# Interface edits to a minibinder against a bacterial four helix bundle protein

The target was a four helix bundle protein from bacteria.

Target sequence: MTGFEELIAWQKARALCRNVYRVSRNGRFADDRDLQRQIRRAAVSIVSNIAEGYERGRKNEFAQFLLIAKGSCGEVQAQPYVALDEEYVSREEFEGLYAAALETGRVIAGLRRSILQGAP

Starting binder: VDLEEFTKAIKMAKELSQEIQAGLAGSKATINLKRETLSVLRKLLAKAEKEGEEADVAILAFMIGRAQ

The two are predicted to dock like this:
Amino acid sequence: MTGFEELIAWQKARALCRNVYRVSRNGRFADDRDLQRQIRRAAVSIVSNIAEGYERGRKNEFAQFLLIAKGSCGEVQAQPYVALDEEYVSREEFEGLYAAALETGRVIAGLRRSILQGAP
Amino acid sequence: VDLEEFTKAIKMAKELSQEIQAGLAGSKATINLKRETLSVLRKLLAKAEKEGEEADVAILAFMIGRAQ
Repeated sequence: MTGFEELIAWQKARALCRNVYRVSRNGRFADDRDLQRQIRRAAVSIVSNIAEGYERGRKNEFAQFLLIAKGSCGEVQAQPYVALDEEYVSREEFEGLYAAALETGRVIAGLRRSILQGAP
Repeated sequence: VDLEEFTKAIKMAKELSQEIQAGLAGSKATINLKRETLSVLRKLLAKAEKEGEEADVAILAFMIGRAQ
């Protein structure tokens, strides 16, 4: 159980990160270097915190890193509103990023709950 | 970069981190594991760069920094 949930959370975070990079790669989004760097950093932080917590191997430490990763999901969920308002992304791209960030955050929260409930 | 290869590299990095935390960093086995882990990560990084996969490049660079 723990092996599948951890891999699922990581894989969703990586996929979200790839979507963020793809959507922000070209055009006016790429010209806004500050927003581009900010959203990309938040997306990478999701993956890096899951990986670091996974590497630690201690349940309480892993849960702490997952809480941080979930916070970064919130940033990736919120920041595309600016990109949508500035017309850097289409409505379809915005909705895709928003849904992926929300789902990734839900998966991370579920994994954290499972770890804290002591399931091996 | 292939998802399975990425996942394998993460598991190698975990094993390396666990051996270092156990105080085995100087052992022959751990030194070999570190070398193999970095070799895998660097090959994947080169592949991601060739493919233009910028997200994978960023993630792999982070992992290499941690493994060194």

All structures and outcomes below were computed, and none was measured.

## Phe6Met

Binder Phe6, in helix 1, lay against target Trp10 and Arg14. Once it became methionine, the binder was predicted to hold the target far more loosely than the starting design, which remained the incumbent. The mutant could not be placed reliably on the target, leaving no contacts to explain the drop.

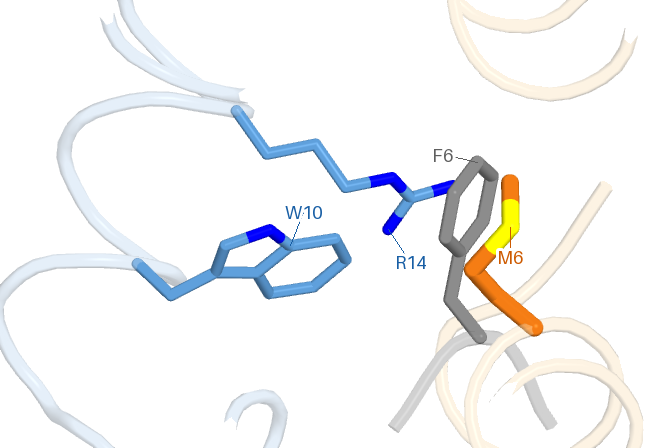
Phe6Met beside target Trp10 and Arg14, with the old side chain gray, the new one orange and target residues blue. Dashes in these pictures mark polar contacts in a single prediction; some don't hold up in repeat predictions, and the text doesn't count them.

## Ile10Leu

Binder Ile10, in helix 1, touched target Trp10 and Tyr54. In the Ile10Leu mutant, the modelled interaction was greatly strengthened, and this became the incumbent. Leucine kept both aromatic partners and also reached target Ala51 and Glu55. Branching farther from the backbone probably let it fill this patch better. Elsewhere, binder Phe62 shifted from target Ser48 to Val44, and binder Arg66 traded its salt bridge with target Glu52 for a hydrogen bond to Ser48.

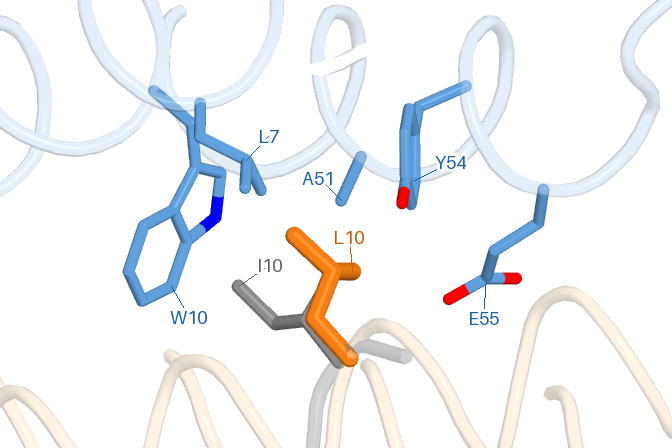
Ile10Leu with target Leu7, Trp10, Ala51, Tyr54 and Glu55.

## Glu53Tyr and Ala58Met

Binder Glu53, in a loop, formed a salt bridge with target Arg18, while Ala58 in helix 3 grazed target Tyr21 and Val44. Computed against the incumbent, the pair was strongly negative for binding and was dropped. No dependable pose emerged. Losing the charge pair or crowding the space around position 58 could each have been responsible.

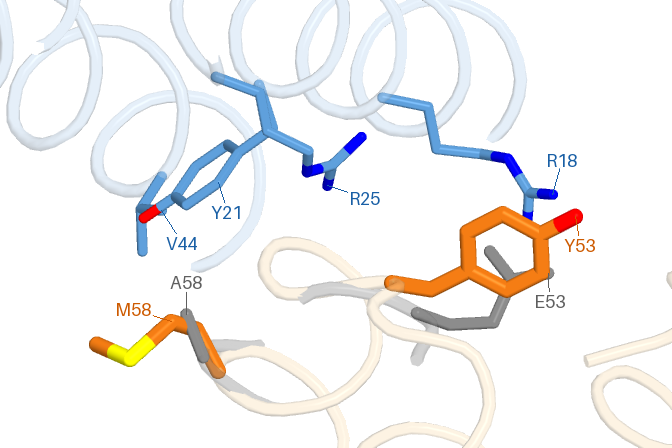
Glu53Tyr and Ala58Met with target Arg18, Tyr21, Arg25 and Val44.

## Phe6Met on the Leu10 background

Binder Phe6, the neighbour of target Trp10 and Arg14, was changed to methionine with Leu10 now present. The mutant was logged as likely far looser than the incumbent and was set aside. Its placement was again uncertain, so the cause remained unclear, but Leu10 had not been enough to accommodate the edit.

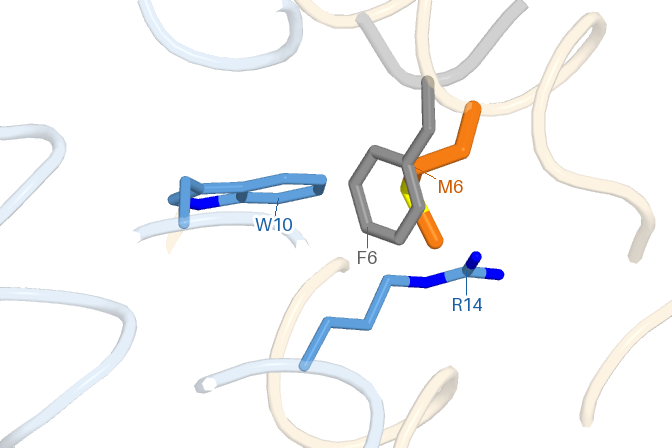
Phe6Met next to target Trp10 and Arg14.

## Glu54Asn and Ala58Leu

In binder helix 3, Glu54 rested on target Tyr21 and formed salt bridges with Arg25 and Arg40, while Ala58 just reached target Tyr21 and Val44. The complex bearing both edits was predicted to be far looser than the incumbent's, and neither was kept. No reliable structure was obtained. Both mutants that enlarged Ala58 had fared badly, hinting at limited room there, although neither isolated that edit.

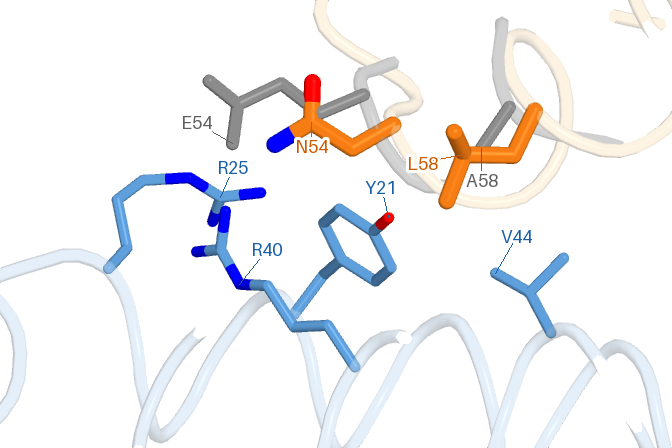
Glu54Asn and Ala58Leu laid onto the earlier design's pose, with target Tyr21, Arg25, Arg40 and Val44.

## Gln18Asn and Asp56Trp

Binder Gln18, in helix 1, brushed target Glu55, Arg56 and Gly57. Binder Asp56, in helix 3, formed salt bridges with target Arg14 and Arg18. With both edits in place, predicted binding was much weaker, and the incumbent stood. The mutant found no convincing pose. Replacing a small acid between arginines with a bulky neutral ring seemed the likelier cause, but the edits were not separated.

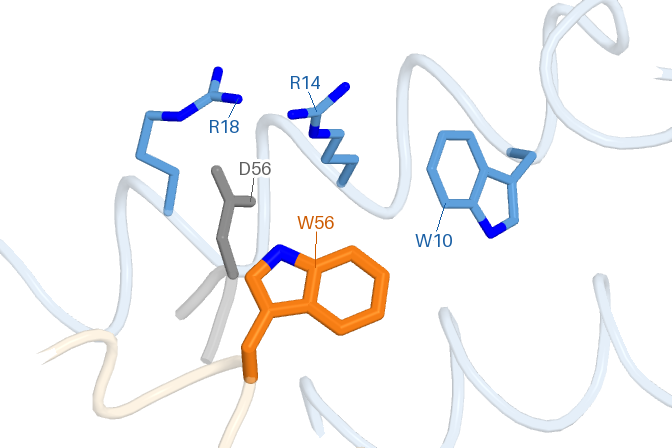
Asp56Trp with target Trp10, Arg14 and Arg18.

## Asp2Ser and Phe6Met

Binder Asp2, in the N-terminal loop, had no consistent target partner, while Phe6 lay against target Trp10 and Arg14. In the double mutant, the modelled interaction was strengthened, and both edits joined Leu10 in the incumbent.

Met6 kept the ring's partners, and Ser2 lightly touched target Arg14. Binder Thr7 gained a hydrogen bond to target Gln11, and binder Lys11 met target Leu7. Binder Phe62 returned from target Val44 to Ser48, which lost its hydrogen bond with binder Arg66. Since Phe6Met alone had fared badly on this background, methionine apparently depended on Ser2. Serine may have altered how the start of helix 1 settled, though its own faint contact explained little.

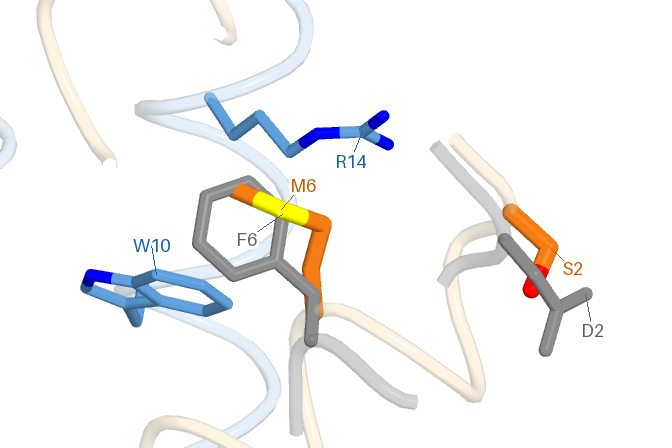
Asp2Ser and Phe6Met with target Trp10 and Arg14.

## Lys14Ser

Binder Lys14, in helix 1, lay along target Tyr54 and Glu55. Against the incumbent, the computed effect of serine on binding was strongly negative, so lysine stayed. There was no trustworthy pose to inspect. Serine probably could not replace the long chain's packing or its positive charge near the glutamate, and it also tends to destabilize helices.

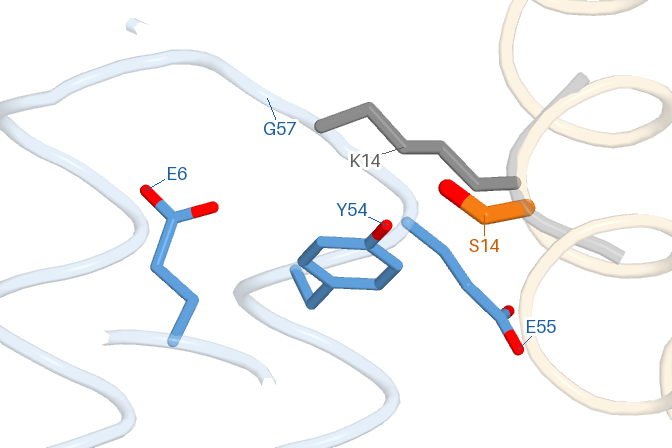
Lys14Ser laid onto the earlier design's pose, with target Glu6, Tyr54, Glu55 and Gly57.

## Phe62Ser

Binder Phe62, in helix 3, pressed against target Ser48. The serine mutant was logged as likely tighter in the prediction and became the incumbent. Ser62 hydrogen-bonded to target Ser48, suggesting that a small polar partner suited this hydroxyl better than a large ring. Binder Leu10 picked up contact with target Glu55, and binder Gln21 gained a hydrogen bond to target Arg58. Binder Arg66 lost a salt bridge with target Glu52 but also escaped the like charge of target Arg56.

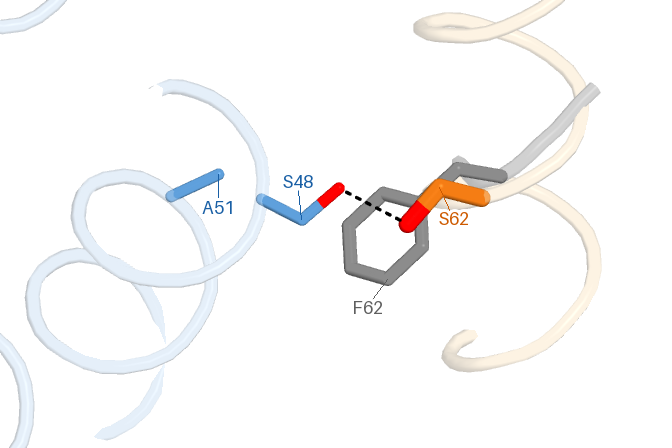
Phe62Ser with target Ser48 and Ala51.

## Glu54Ile and Arg66Val

Binder Glu54 touched target Tyr21 and paired with Arg25 and Arg40. Farther along helix 3, Arg66 leaned on target Glu52 and formed a salt bridge with Glu55. The doubly edited complex was expected to be far looser than the incumbent's, and the pair was discarded. Its geometry was unresolved. Removing charge pairs at both ends of the helix may have cost too much, and both replacements were beta-branched, a shape helices tend to disfavor.

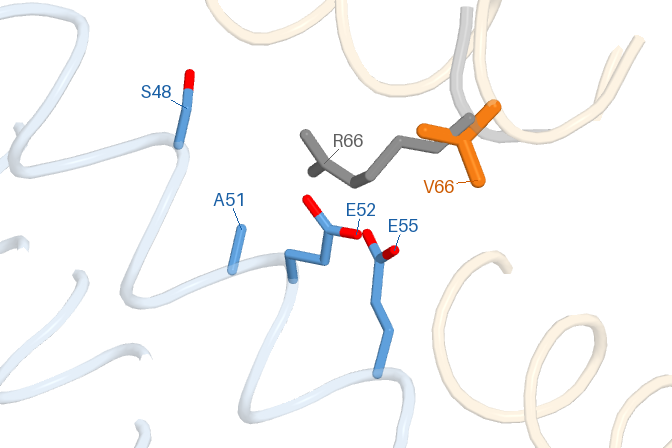
Arg66Val laid onto the earlier design's pose, with target Ser48, Ala51, Glu52 and Glu55.

## Ala13Leu and Asp56Gln

Binder Ala13, in helix 1, touched target Glu55, and binder Asp56 bridged target Arg14 and Arg18. Once both were replaced, the binder was predicted to bind far more loosely, so the incumbent was retained. No pose was well supported. This second setback involving Asp56 suggested that its charge mattered, although a contribution from Leu13 could not be excluded.

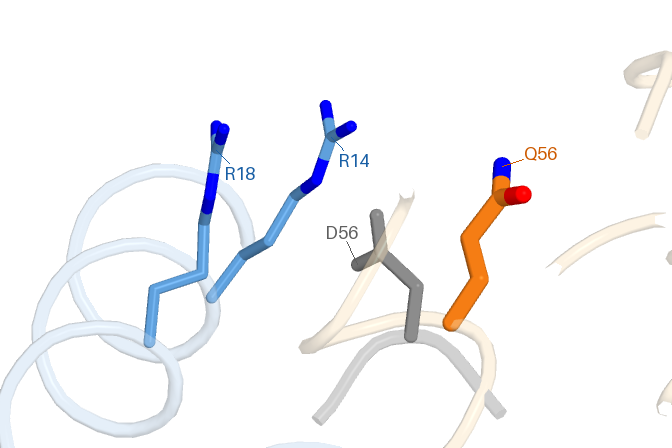
Asp56Gln with target Arg14 and Arg18.

## Glu53Arg

Binder loop residue Glu53 paired with target Arg18. In the Glu53Arg mutant, the predicted interaction was greatly weakened, and glutamate was kept. The binder could not be positioned with confidence. Reversing the charge presumably turned attraction into repulsion beside an arginine-rich stretch of the target.

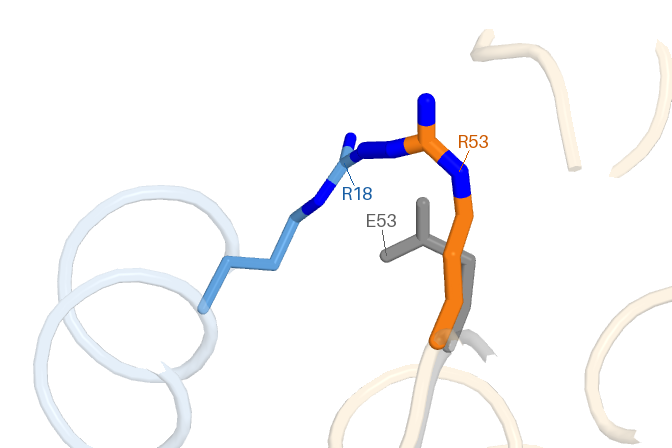
Glu53Arg beside target Arg18.

## Lys14Ala

In the incumbent, binder Lys14 lay against target Tyr54 and Glu55 and hydrogen-bonded to the Tyr54 backbone. The computed outcome for alanine was negative for binding, and the edit was dropped. Ala14 still touched both residues, but that hydrogen bond disappeared, as did the one from binder Gln21 to target Arg58. Together with the serine result, this suggested that lysine's reach and amino group were useful.

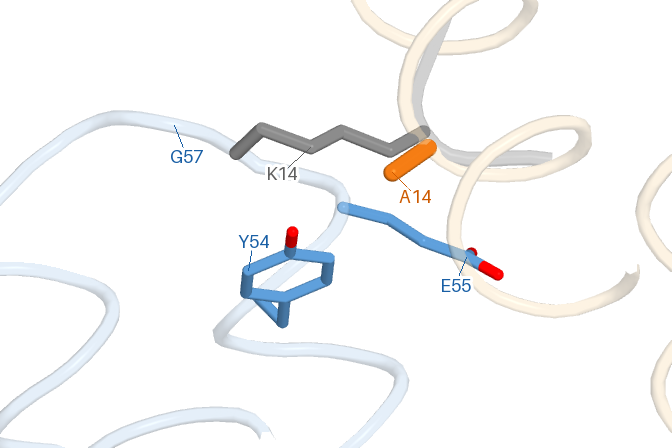
Lys14Ala with target Tyr54, Glu55 and Gly57.

## Glu54Met

Binder Glu54, the partner of target Tyr21, Arg25 and Arg40, was now edited alone. Predicted binding was logged as about level with the incumbent, which stayed in place. Met54 kept the Tyr21 contact and gave up the salt bridges. Either those bridges added little or methionine's packing compensated, so their loss alone seemed an insufficient explanation for the earlier double mutants.

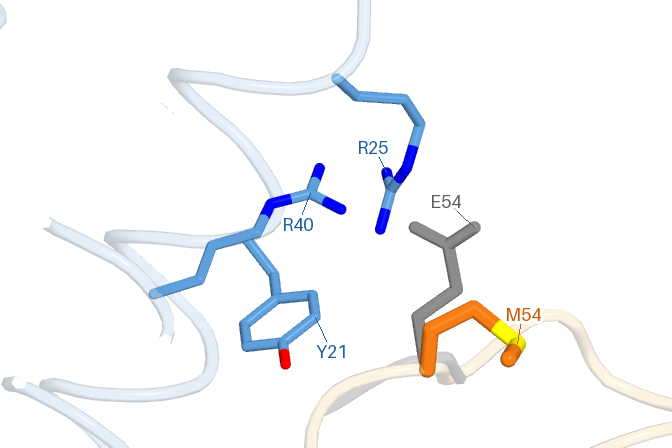
Glu54Met with target Tyr21, Arg25 and Arg40.

## Ala13Met

Binder Ala13 sat against target Glu55. The complex bearing Ala13Met was predicted to be about as tight as the incumbent's, and the edit was not carried forward. Met13 kept the same partner, and binder Met63 gained contact with target Trp10. Position 13 apparently had room for a longer, flexible chain without profiting from it.

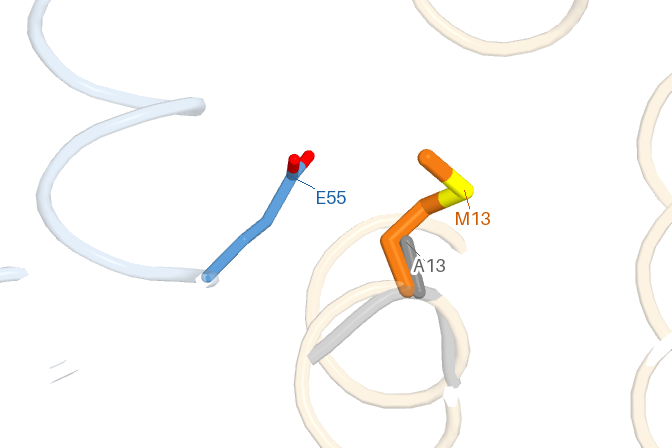
Ala13Met beside target Glu55.

## Ser17Thr

Binder Ser17, in helix 1, touched target Glu55 and hydrogen-bonded to its backbone. With threonine there, the binder was expected to bind about as before, and serine was retained. Thr17 added contact with target Arg56 but lacked the backbone bond, while binder Gln21 went from hydrogen-bonding target Arg58 to simply touching it. The added packing may have offset the lost bonds.

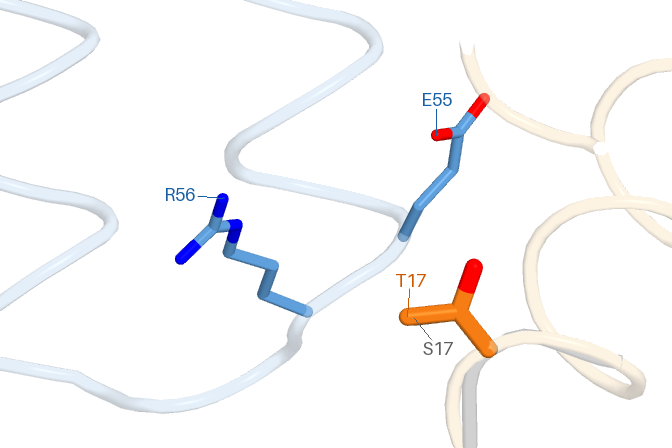
Ser17Thr with target Glu55 and Arg56.

## The final design and what the target wants

The best design carried Asp2Ser, Phe6Met, Ile10Leu and Phe62Ser. It ranked far above the start, with a confidently predicted interface.

Final binder: VSLEEMTKALKMAKELSQEIQAGLAGSKATINLKRETLSVLRKLLAKAEKEGEEADVAILASMIGRAQ

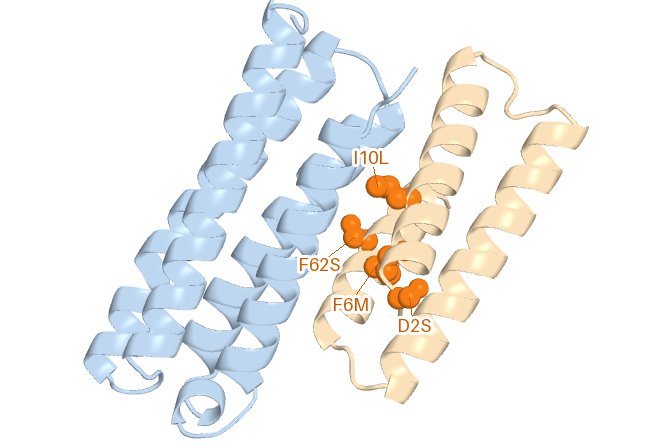
The final complex, with the target pale blue, the binder pale orange and side chains that differ from the start as orange spheres.

On binder helix 1, the predictions favored leucine at position 10, against target Trp10, Ala51, Tyr54 and Glu55, and lysine at 14, reaching the target's Tyr54 backbone. Position 6 supplied a hydrophobic chain against target Trp10 and Arg14, with methionine favored only alongside Ser2.

In and around binder helix 3, they favored a small hydrogen-bonding residue at 62, facing target Ser48, and an acid at 53, facing target Arg18. Paired edits also suggested, less firmly, keeping an acid at 56 for target Arg14 and Arg18, a small residue at 58, and arginine at 66 for target Glu55.

Methionine at binder position 13 or 54 and threonine at 17 were tolerated without gain. The predictions argued against shortening Lys14, placing a positive charge at 53, or introducing Met6 while Asp2 remained.